# Editing an antibody Fv against a CHAD domain-containing protein

The target, a CHAD domain-containing protein from Actinomycetota: MKARKVTGLNPDGPLEQNLRRIVSVRLKELRSFAPAVGDPTSVQVLHDMRIAAKRLRYVLEMGEPVLGAPARRGAKEMRRIQDLLGEIHDCDEGVPRVLAHVERLRAEDSAAMAGLAGRGAKDLEPGAIRDAPHRRRYAGLESYSAYLQGRRDVLYAEFVRYWTRLERARFGDRIEDKLG

The starting heavy and light chains, each numbered sequentially: VH: QVQLQQSDAELVKPGASVKISCKASGYTFTSYGMHWVKQKPEQGLEWIGYIILGTGVAKYNEKFKGKATLTADKSSSTAYMQLNSLTSEDSAVYFCKMFSLDYWGQGTTLTVSS VL: DIVMTQSQKFMSTSLGNRVSVTCKASQNVNNFVAWFQQKPGQSPKTLIYSTSNRASGVPDRFTGSGSGTDFTLTINNVQSEDLAEYFCQQFGGLSVTFGGGTKLEIK

Here is the predicted structure of the unmutated complex.
């Protein structure tokens, strides 16, 4: 995801004004993903939102000496968002990786059992199942896949709760210093 | 441009099974999920469940557990919903939908008739 | 489960009028409420998402508002093509539920 272009900067103007402009653009980009937050299946949107949160966090951290405590608090909030979405991402990457690994193990077991029958064999005896090299690994991998799925559900629910709290507290207005 | 093309209308007997397809184009299939929705005449909309297309993980409305099975085929960019043990109560229009990008399939009419 | 209630099953109005379709959630659904328009024989069409955001291509005479448990779709300057059924929907991460619908008629 490319960062949104920032326009309206004045290189000869006050540093604070330019920083607030950049913050506004990064915040608007982050909030553009809000419509999809309620959909757990929005994998690409959650990925892009994590990137937007990271970009906003960096600007807030860099600008904190000028922008003050609202920037420091906003940066901590964006770090939490980034962490939650990163862990959800890890689950979404992990499940296909486990499935691919299971398929590799199945192919190796099939080849190993066929190999034990020897050249010219007319059939493969059911007892050959006990000779599958990986026969004991499938239950653990299935449990791990189930764990990743459950972990994702818990992380997503926490992300939605945290995002909802941030929006209710009007975090965007606070970061832009618009609360009176 | 995202398009969701569903399979044609089905007329089936009670007790049979049916598999409705939803072919997706115009986006990276594994980056999003697919939701399924049932609509009976005069009874509104019911959410059946979703499948995350990249992982194959499906979640179901409790009312449809055992009735519906959601699958996906990455190579053909197609999501499927199988409905089992059909009764007249399953006669409806069924939609696939991407909520986050707001695309609906055109609907598949299922008629279960003895 | 969260129940979404549209207490008005039918509403009648005149062209050019303003109408408000209401939806009440059985518990707080935050801002994850959408509104759909459906005409006979067609797929539903999203009008509003996240309570107040207009979907692409939707005329600005459609506005959404609300918070907590009370949500409203407002149609200003009703036009003949607005004759449809309107559904609210919540999408709070664990399940999706729809309101029962409100049919809008002219006179």
């Amino acid at each position: 995801m490319k960062a949104r272009k920032v326009t309206g900067l004045n290189p000869d103007g006050p540093l604070e004004q330019n920083l607030r402009r950049i913050v506004s653009v990064r915040l608007k980009e982050l909030r553009s993903f809000a419509p999809a937050v309620g959909d757990p299946t929005s994998v690409q949107v959650l990925h892009d939102m994590r990137i937007a949160a990271k970009r906003l966090r960096y600007v807030l951290e860099m600008g904190e000496p000028v922008l003050g405590a609202p920037a420091r608090r906003g940066a901590k909030e964006m770090r939490r968002i980034q962490d939650l979405l990163g862990e959800i991402h890890d689950c979404d990457e992990g499940v296909p990786r486990v499935l691919a690994h299971v398929e590799r193990l199945r192919a190796e077991d099939s080849a190993a059992m066929a190999g034990l029958a020897g050249r010219g064999a007319k059939d493969l005896e059911p007892g050959a199942i006990r000779d599958a090299p990986h026969r004991r690994r499938y239950a653990g991998l299935e449990s791990y896949s189930a764990y990743l799925q459950g972990r994702r559900d818990v992380l997503y629910a926490e992300f939605v709760r945290y995002w909802t709290r941030l929006e209710r507290a009007r975090f965007g207005d606070r970061i832009e210093d618009k609360l009176g | 441009q995202v398009q969701l093309q569903q399979s044609d209308a089905e007329l089936v007997k009670p007790g049979a099974s049916v598999k409705i397809s939803c072919k997706a184009s115009g986006y990276t299939f594994t980056s999003y999920g697919m939701h399924w929705v049932k609509q009976k005449p005069e009874q509104g909309l019911e959410w059946i469940g979703y499948i995350i297309l990249g992982t194959g993980v499906a979640k179901y409305n409790e009312k449809f557990k055992g009735k519906a099975t959601l699958t996906a085929d990455k190579s053909s960019s197609t999501a499927y919903m199988q409905l089992n043990s059909l009764t007249s109560e399953d006669s409806a229009v069924y939609f696939c939908k991407m909520f986050s990008l707001d695309y609906w399939g055109q609907g598949t009419t299922l008629t279960v008739s003895s | 489960d969260i129940v979404m209630t549209q207490s008005q099953k039918f509403m009648s109005t005149s062209l050019g009028n303003r109408v408000s379709v209401t939806c009440k959630a059985s518990q707080n659904v935050n801002n994850f409420v959408a509104w759909f328009q459906q005409k006979p024989g067609q797929s539903p069409k999203t009008l509003i998402y996240s309570t107040s955001n207009r979907a692409s291509g939707v005329p600005d005479r459609f506005t959404g508002s609300g918070s907590g448990t009370d949500f409203t779709l407002t149609i200003n300057n009703v036009q003949s093509e607005d004759l449809a059924e309107y559904f609210c929907q919540q999408f709070g991460g664990l399940s999706v539920t729809f309101g029962g619908g409100t049919k809008l008629e002219i006179k």

All structures and binding effects described here were computed, and none was measured.

Design 1 changed light Gly92 to Asp in CDR-L3, where the glycine only grazed target Gly38. Relative to the starting design, which served as the current lead, the edit greatly weakened the predicted association. No reliable complex emerged, and the glycine was kept. Glycine permits backbone conformations that other residues resist, so Asp may have distorted the loop or brought an unpartnered charge to the interface.

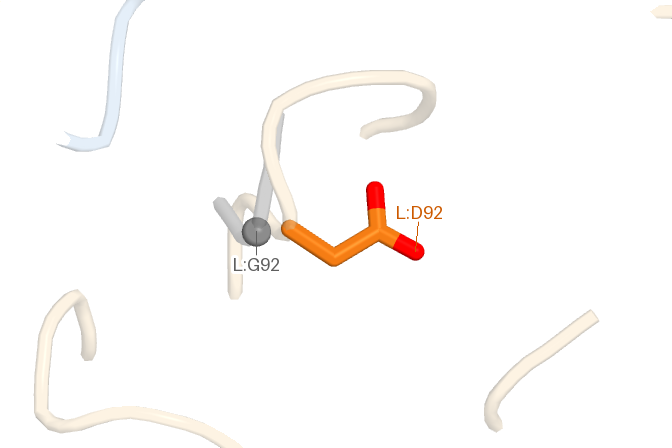
Light Gly92 (gray) to Asp (orange), overlaid on the earlier pose, with no target residue (blue in these close-ups) near enough to draw. These views use one predicted model apiece and draw its polar contacts as dashes; the text counts only contacts that most of the models share.

Design 2 changed heavy Ile52 to Lys in CDR-H2. The isoleucine rested against target Thr41. In the predictions, this edit seemed to hurt binding severely, and it was dropped. The model could not place the antibody with confidence. A compact hydrophobic contact had been traded for a long, charged side chain, which the nearby target Arg152 may have repelled.

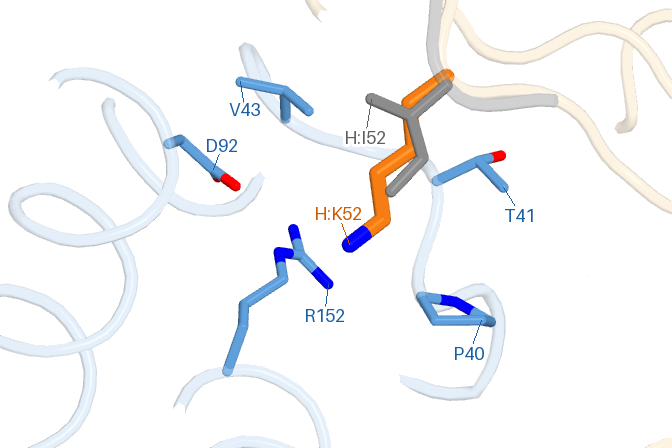
Heavy Ile52 to Lys, overlaid on the earlier pose, with target Pro40, Thr41, Val43, Asp92 and Arg152.

Design 3 changed light Phe91 to Leu in CDR-L3. The phenylalanine lay against Gly38, Asp39 and Pro40 in a target loop. Predicted affinity improved, and this design became the current lead. Leucine kept the contacts with Gly38 and Asp39 but gave up Pro40. A smaller, nonplanar hydrophobic group probably fitted the loop more comfortably, a reminder that touching more residues need not mean fitting better.

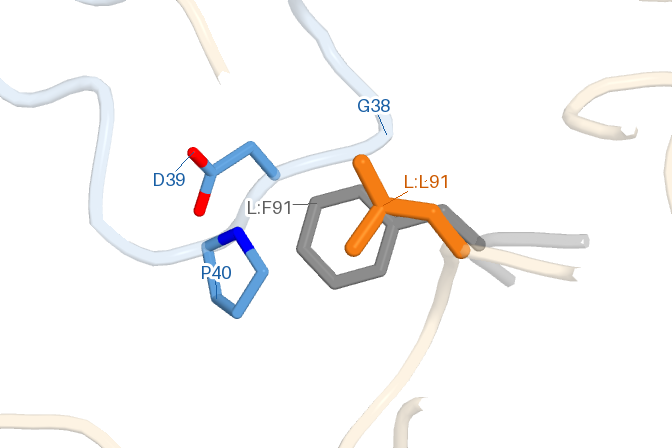
Light Phe91 to Leu beside target Gly38, Asp39 and Pro40.

Design 4 changed light Phe32 to Tyr in CDR-L1, where the ring packed against target Val37 and Gly38. Our calculations indicated that the edit strongly disfavored complex formation, so Phe stayed. No dependable binding mode was found. Tyrosine adds only a hydroxyl, which suggests that this largely nonpolar patch had either no room or no hydrogen-bond partner for it.

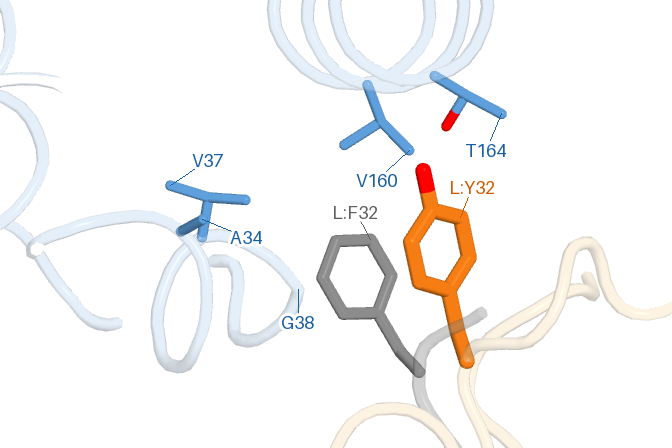
Light Phe32 to Tyr, overlaid on the earlier pose, with target Ala34, Val37, Gly38, Val160 and Thr164.

Design 5 changed light Leu94 to Phe in CDR-L3. The leucine had no consistent contact with the target. Relative to the current lead, the edit left the predicted association essentially unaltered, and it was not adopted. The new ring did reach Tyr156 on a target helix, but that contact apparently brought too little to matter.

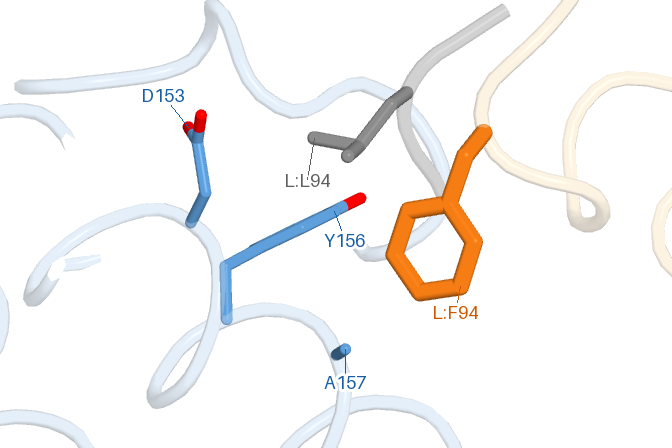
Light Leu94 to Phe near target Asp153, Tyr156 and Ala157.

Design 6 changed heavy Val57 to His in CDR-H2 and light Phe32 to His. The valine touched target Gln149, and the phenylalanine touched target Val37 and Gly38. The pair seemed to hurt computed binding badly and was discarded. No convincing complex formed. A polar ring at light 32 failing would be consistent with design 4, but the two histidines' effects could not be separated.

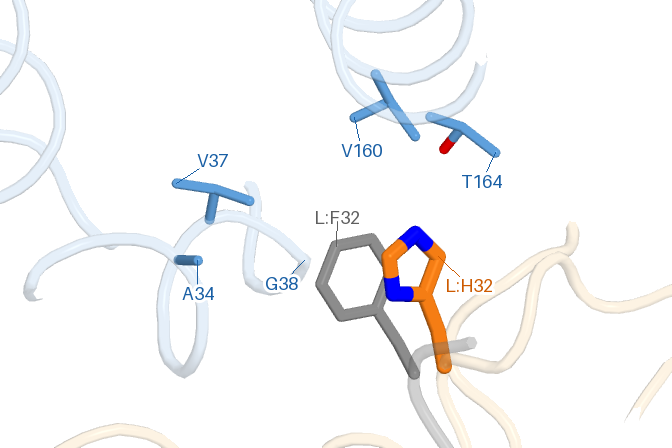
Light Phe32 to His, overlaid on the earlier pose, with target Ala34, Val37, Gly38, Val160 and Thr164.

Design 7 changed heavy Tyr32 to Phe in CDR-H1, where the tyrosine leaned on target Gln44. Predicted affinity declined from the current lead, and Tyr was retained. The new ring merely brushed target Thr41. Heavy Ser31 lost a hydrogen bond to target Gln44, while heavy Tyr50 and Ile52 lost their packing on target Pro40 and Thr41, respectively. New contacts, from heavy Ser100 to target Ala36 and from light Phe32 to target Val160, did not compensate. The hydroxyl may have helped seat the heavy chain on this polar surface.

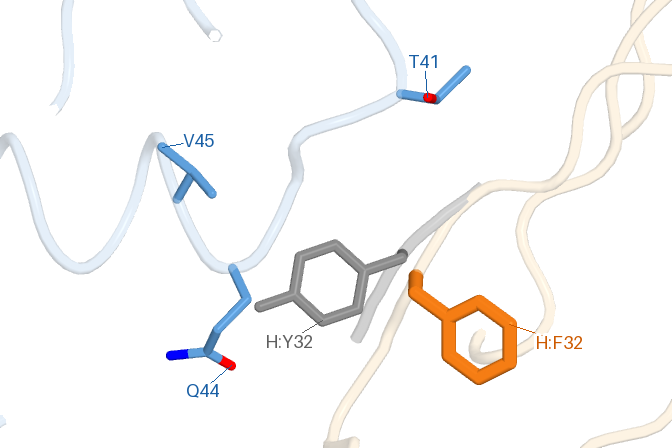
Heavy Tyr32 to Phe with target Thr41, Gln44 and Val45.

Design 8 changed heavy Ile52 to Gly and returned light Leu91 to Phe. In the current lead, the isoleucine contacted target Thr41 and Arg152, and the leucine contacted target Gly38 and Asp39. Our calculations indicated that these edits strongly disfavored complex formation, and neither was kept. The antibody could not be placed reliably. Because this design differed from the starting one only at heavy 52, the glycine was the likely cause. Like lysine, it probably failed to replace isoleucine's compact hydrophobic packing.

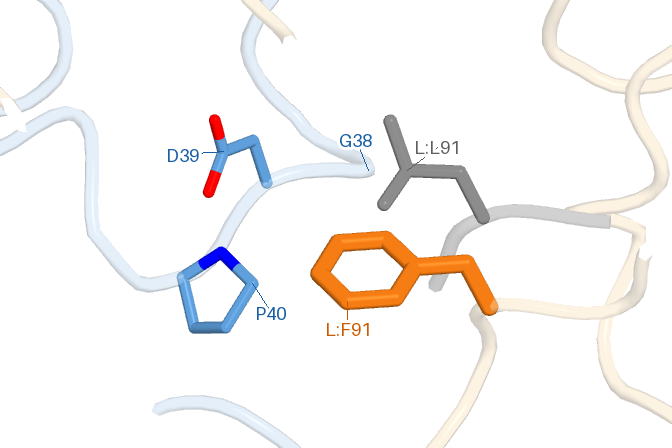
Light Leu91 to Phe with target Gly38, Asp39 and Pro40.

Design 9 changed heavy Ser100 to Pro in CDR-H3. The serine made a backbone hydrogen bond to target Asp39 and also hydrogen-bonded to target Ser42. The edit did not appreciably alter the predicted association, and the current lead stood. Proline, which has neither a backbone NH nor a hydroxyl, made no lasting contact, but heavy Phe99 now packed against target Asp39. Either that offset the loss, or the hydrogen bonds had been worth little.

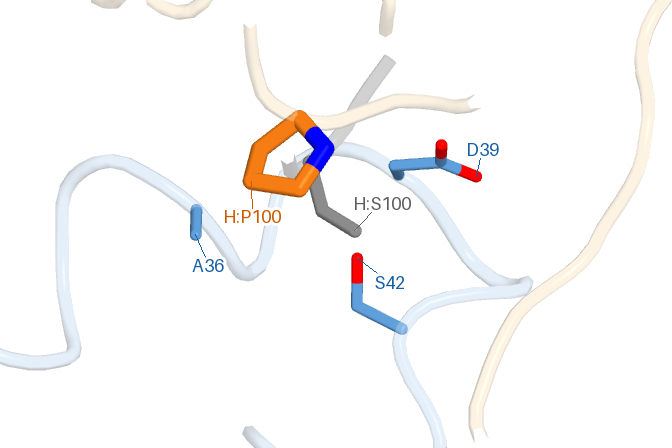
Heavy Ser100 to Pro near target Ala36, Asp39 and Ser42.

Design 10 changed heavy Val57 to Thr. The valine sat against target Gln149. This edit seemed to help predicted binding, and it joined light Leu91 in the current lead. Threonine touched the same glutamine, so the contacts did not explain the gain. It keeps valine's branched shape while swapping a methyl for a hydroxyl, which may suit a polar neighbor better.

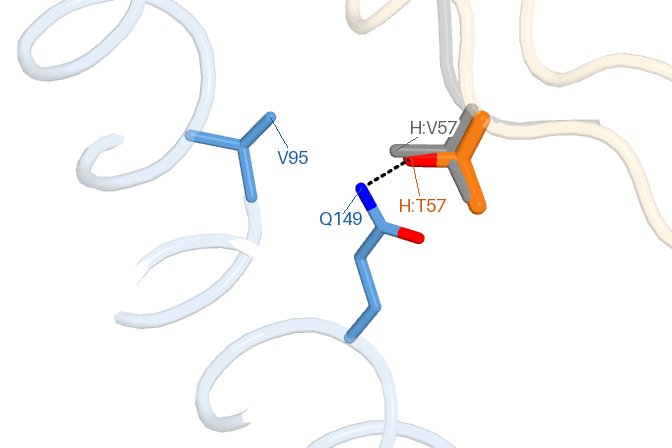
Heavy Val57 to Thr with target Val95 and Gln149.

Design 11 changed light Leu91 to Ala, at the contact with target Gly38 and Asp39. Predicted affinity fell far below that of the current lead, so Leu remained. No trustworthy arrangement of the complex was found. Read alongside design 3, this suggested an optimum in size: Phe was workable, Leu fitted better, and Ala left too much space empty.

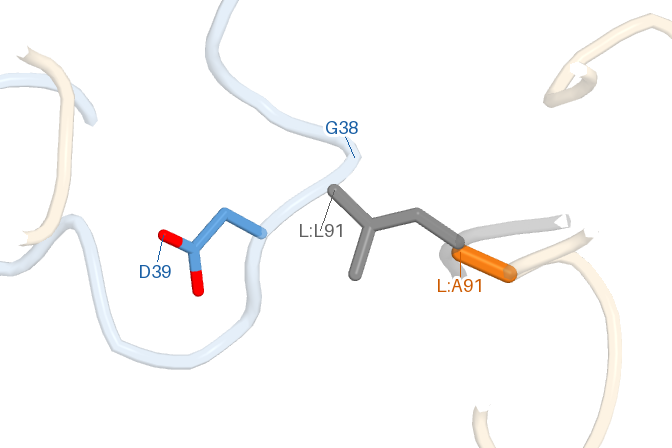
Light Leu91 to Ala, overlaid on the earlier pose, with target Gly38 and Asp39.

Design 12 changed light Leu94 to Val. In the current lead, this leucine now reached target Asp153. Our calculations indicated that the edit disfavored complex formation, and it was set aside. Valine had no persistent contact with the target. It is shorter than either Leu or Phe and presumably could not span the gap to the helix.

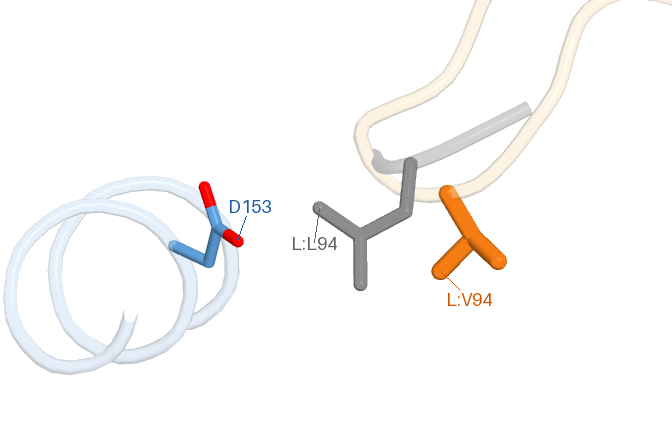
Light Leu94 to Val beside target Asp153.

Design 13 changed light Val29 to Phe in CDR-L1, where the valine had no regular target contact. Relative to the current lead, the predicted association was about the same, and the edit was not carried forward. Backbone hydrogen bonds appeared from light Phe29 to target Arg168, heavy Ser31 to target Val43, and light Gly92 to target Gly38. Meanwhile, heavy Thr55 left target Pro96, and light Ser50 lost its hydrogen bond to the backbone of target Pro35. These gains and losses may have cancelled.

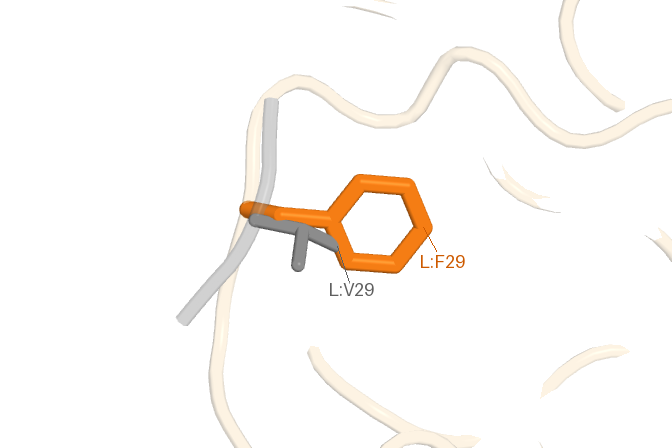
Light Val29 to Phe, with no target residue near enough to draw.

Design 14 changed heavy Gly33 to Arg in CDR-H1 and light Gly93 to Asp in CDR-L3. The heavy glycine shared a backbone hydrogen bond with target Thr41, while the light one lay just within reach of target Pro40 and Tyr156. Together the edits seemed very harmful to modelled binding, and both were dropped. No credible complex was obtained. Arginine could have crowded the target loop, and aspartate could have put a charge against nonpolar groups, but neither was tested alone.

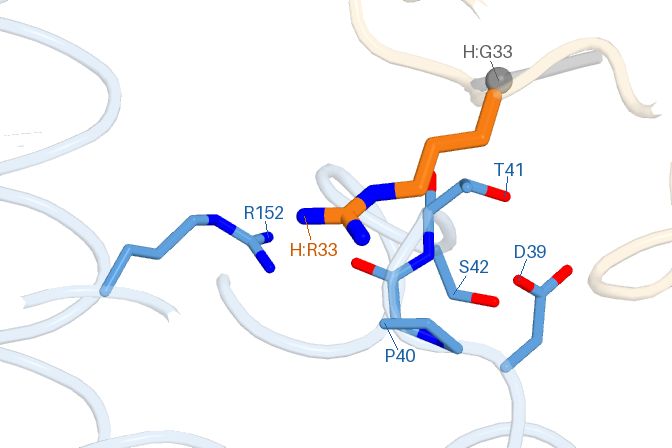
Heavy Gly33 to Arg, overlaid on the earlier pose, with target Asp39, Pro40, Thr41, Ser42 and Arg152.

Design 15 changed heavy Ser31 to Pro and heavy Gly33 to Ala. The serine packed against target Gln44 and hydrogen-bonded to it, including backbone to backbone, and the glycine bonded to the backbone of target Thr41. Predicted affinity declined steeply, leaving the current lead in place. The model found no confident placement. Backbone pairing demands a close, precise approach, which either proline's rigid ring or alanine's added methyl could have spoiled.

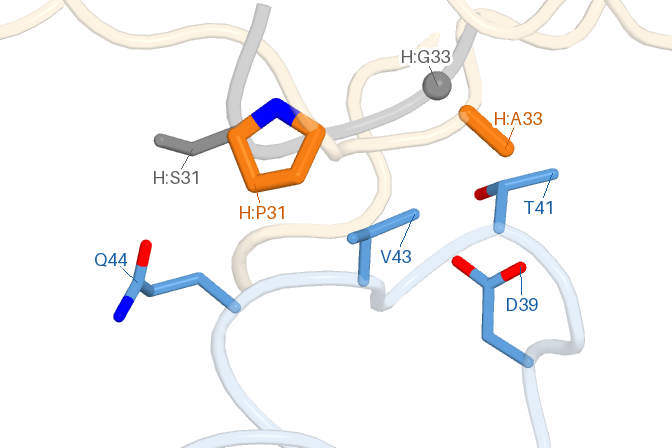
Heavy Ser31 to Pro and Gly33 to Ala, overlaid on the earlier pose, with target Asp39, Thr41, Val43 and Gln44.

Design 16 changed light Gly93 to Leu and light Leu94 to Phe. The glycine skimmed target Pro40 and Tyr156, and the leucine touched target Asp153. Our calculations indicated that the pair favored complex formation, and both entered the current lead. Light Leu93 covered target Tyr156, Ala157 and Val160, while light Phe94 lay against target Asp153 and Tyr156. Heavy Ser31 gained a backbone bond to target Val43, and heavy His35 gained packing on target Asp39. The heavy Thr55 contact with target Pro96 and the light Ser50 hydrogen bond to target Pro35 were lost. Burying the helix's hydrophobic face probably drove the gain. Phe94 alone had been neutral in an earlier lead, which pointed to Leu93 or to the combination.

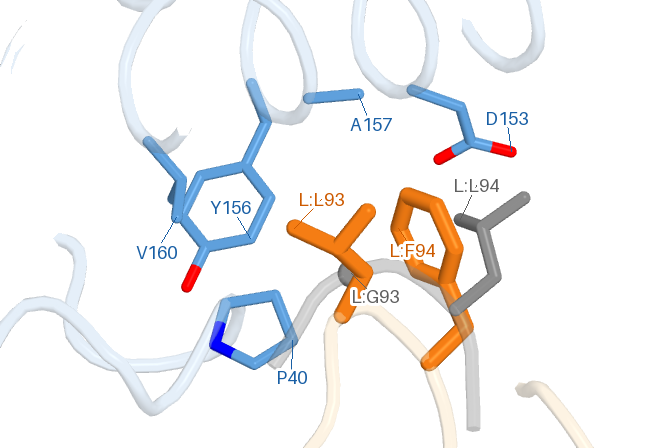
Light Gly93 to Leu and Leu94 to Phe with target Pro40, Asp153, Tyr156, Ala157 and Val160.

Design 16 was the best overall, carrying heavy Val57 to Thr and light Phe91 to Leu, Gly93 to Leu and Leu94 to Phe. It was predicted to bind far better than the starting design, although confidence in its interface was only moderate.

Its sequences: VH: QVQLQQSDAELVKPGASVKISCKASGYTFTSYGMHWVKQKPEQGLEWIGYIILGTGTAKYNEKFKGKATLTADKSSSTAYMQLNSLTSEDSAVYFCKMFSLDYWGQGTTLTVSS VL: DIVMTQSQKFMSTSLGNRVSVTCKASQNVNNFVAWFQQKPGQSPKTLIYSTSNRASGVPDRFTGSGSGTDFTLTINNVQSEDLAEYFCQQLGLFSVTFGGGTKLEIK

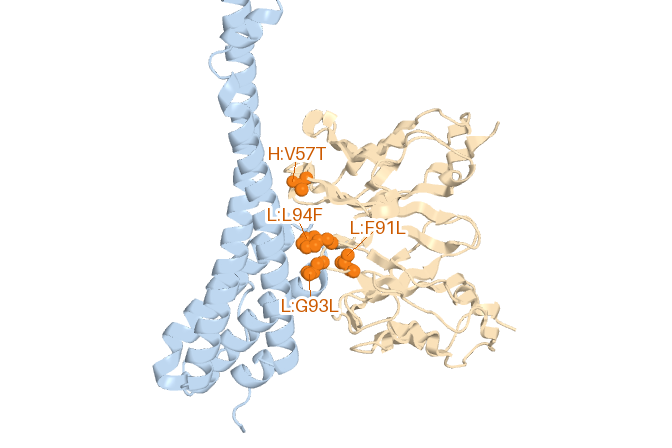
The whole final complex, with the target pale blue, the antibody pale orange and the side chains that differ from the start as orange spheres.

The predictions favored a binder that closely gripped the target from Val37 to Gln44. On the heavy chain, this meant Ser31 and Gly33 for backbone pairing, tyrosine at 32, and hydrophobic Ile52 against target Thr41. On the light chain, it meant a nonpolar ring at 32 and a medium-sized leucine at 91. Heavy His35 and Ser100 hydrogen-bonded to the target loop, though the serine proved replaceable.

Along the target helix from Gln149 to Val160, the predictions favored small, polar threonine at heavy 57 and hydrophobic side chains with enough reach at light 93 and 94. Heavy Lys59 formed a salt bridge with target Asp153 but was never varied. The predictions argued against charge at heavy 52 or light 92, a hydroxyl on light Phe32, removing the hydroxyl of heavy Tyr32, and undersized residues at heavy 52, light 91 or light 94. Both designs that enlarged heavy Gly33 also fared poorly, though each carried another edit.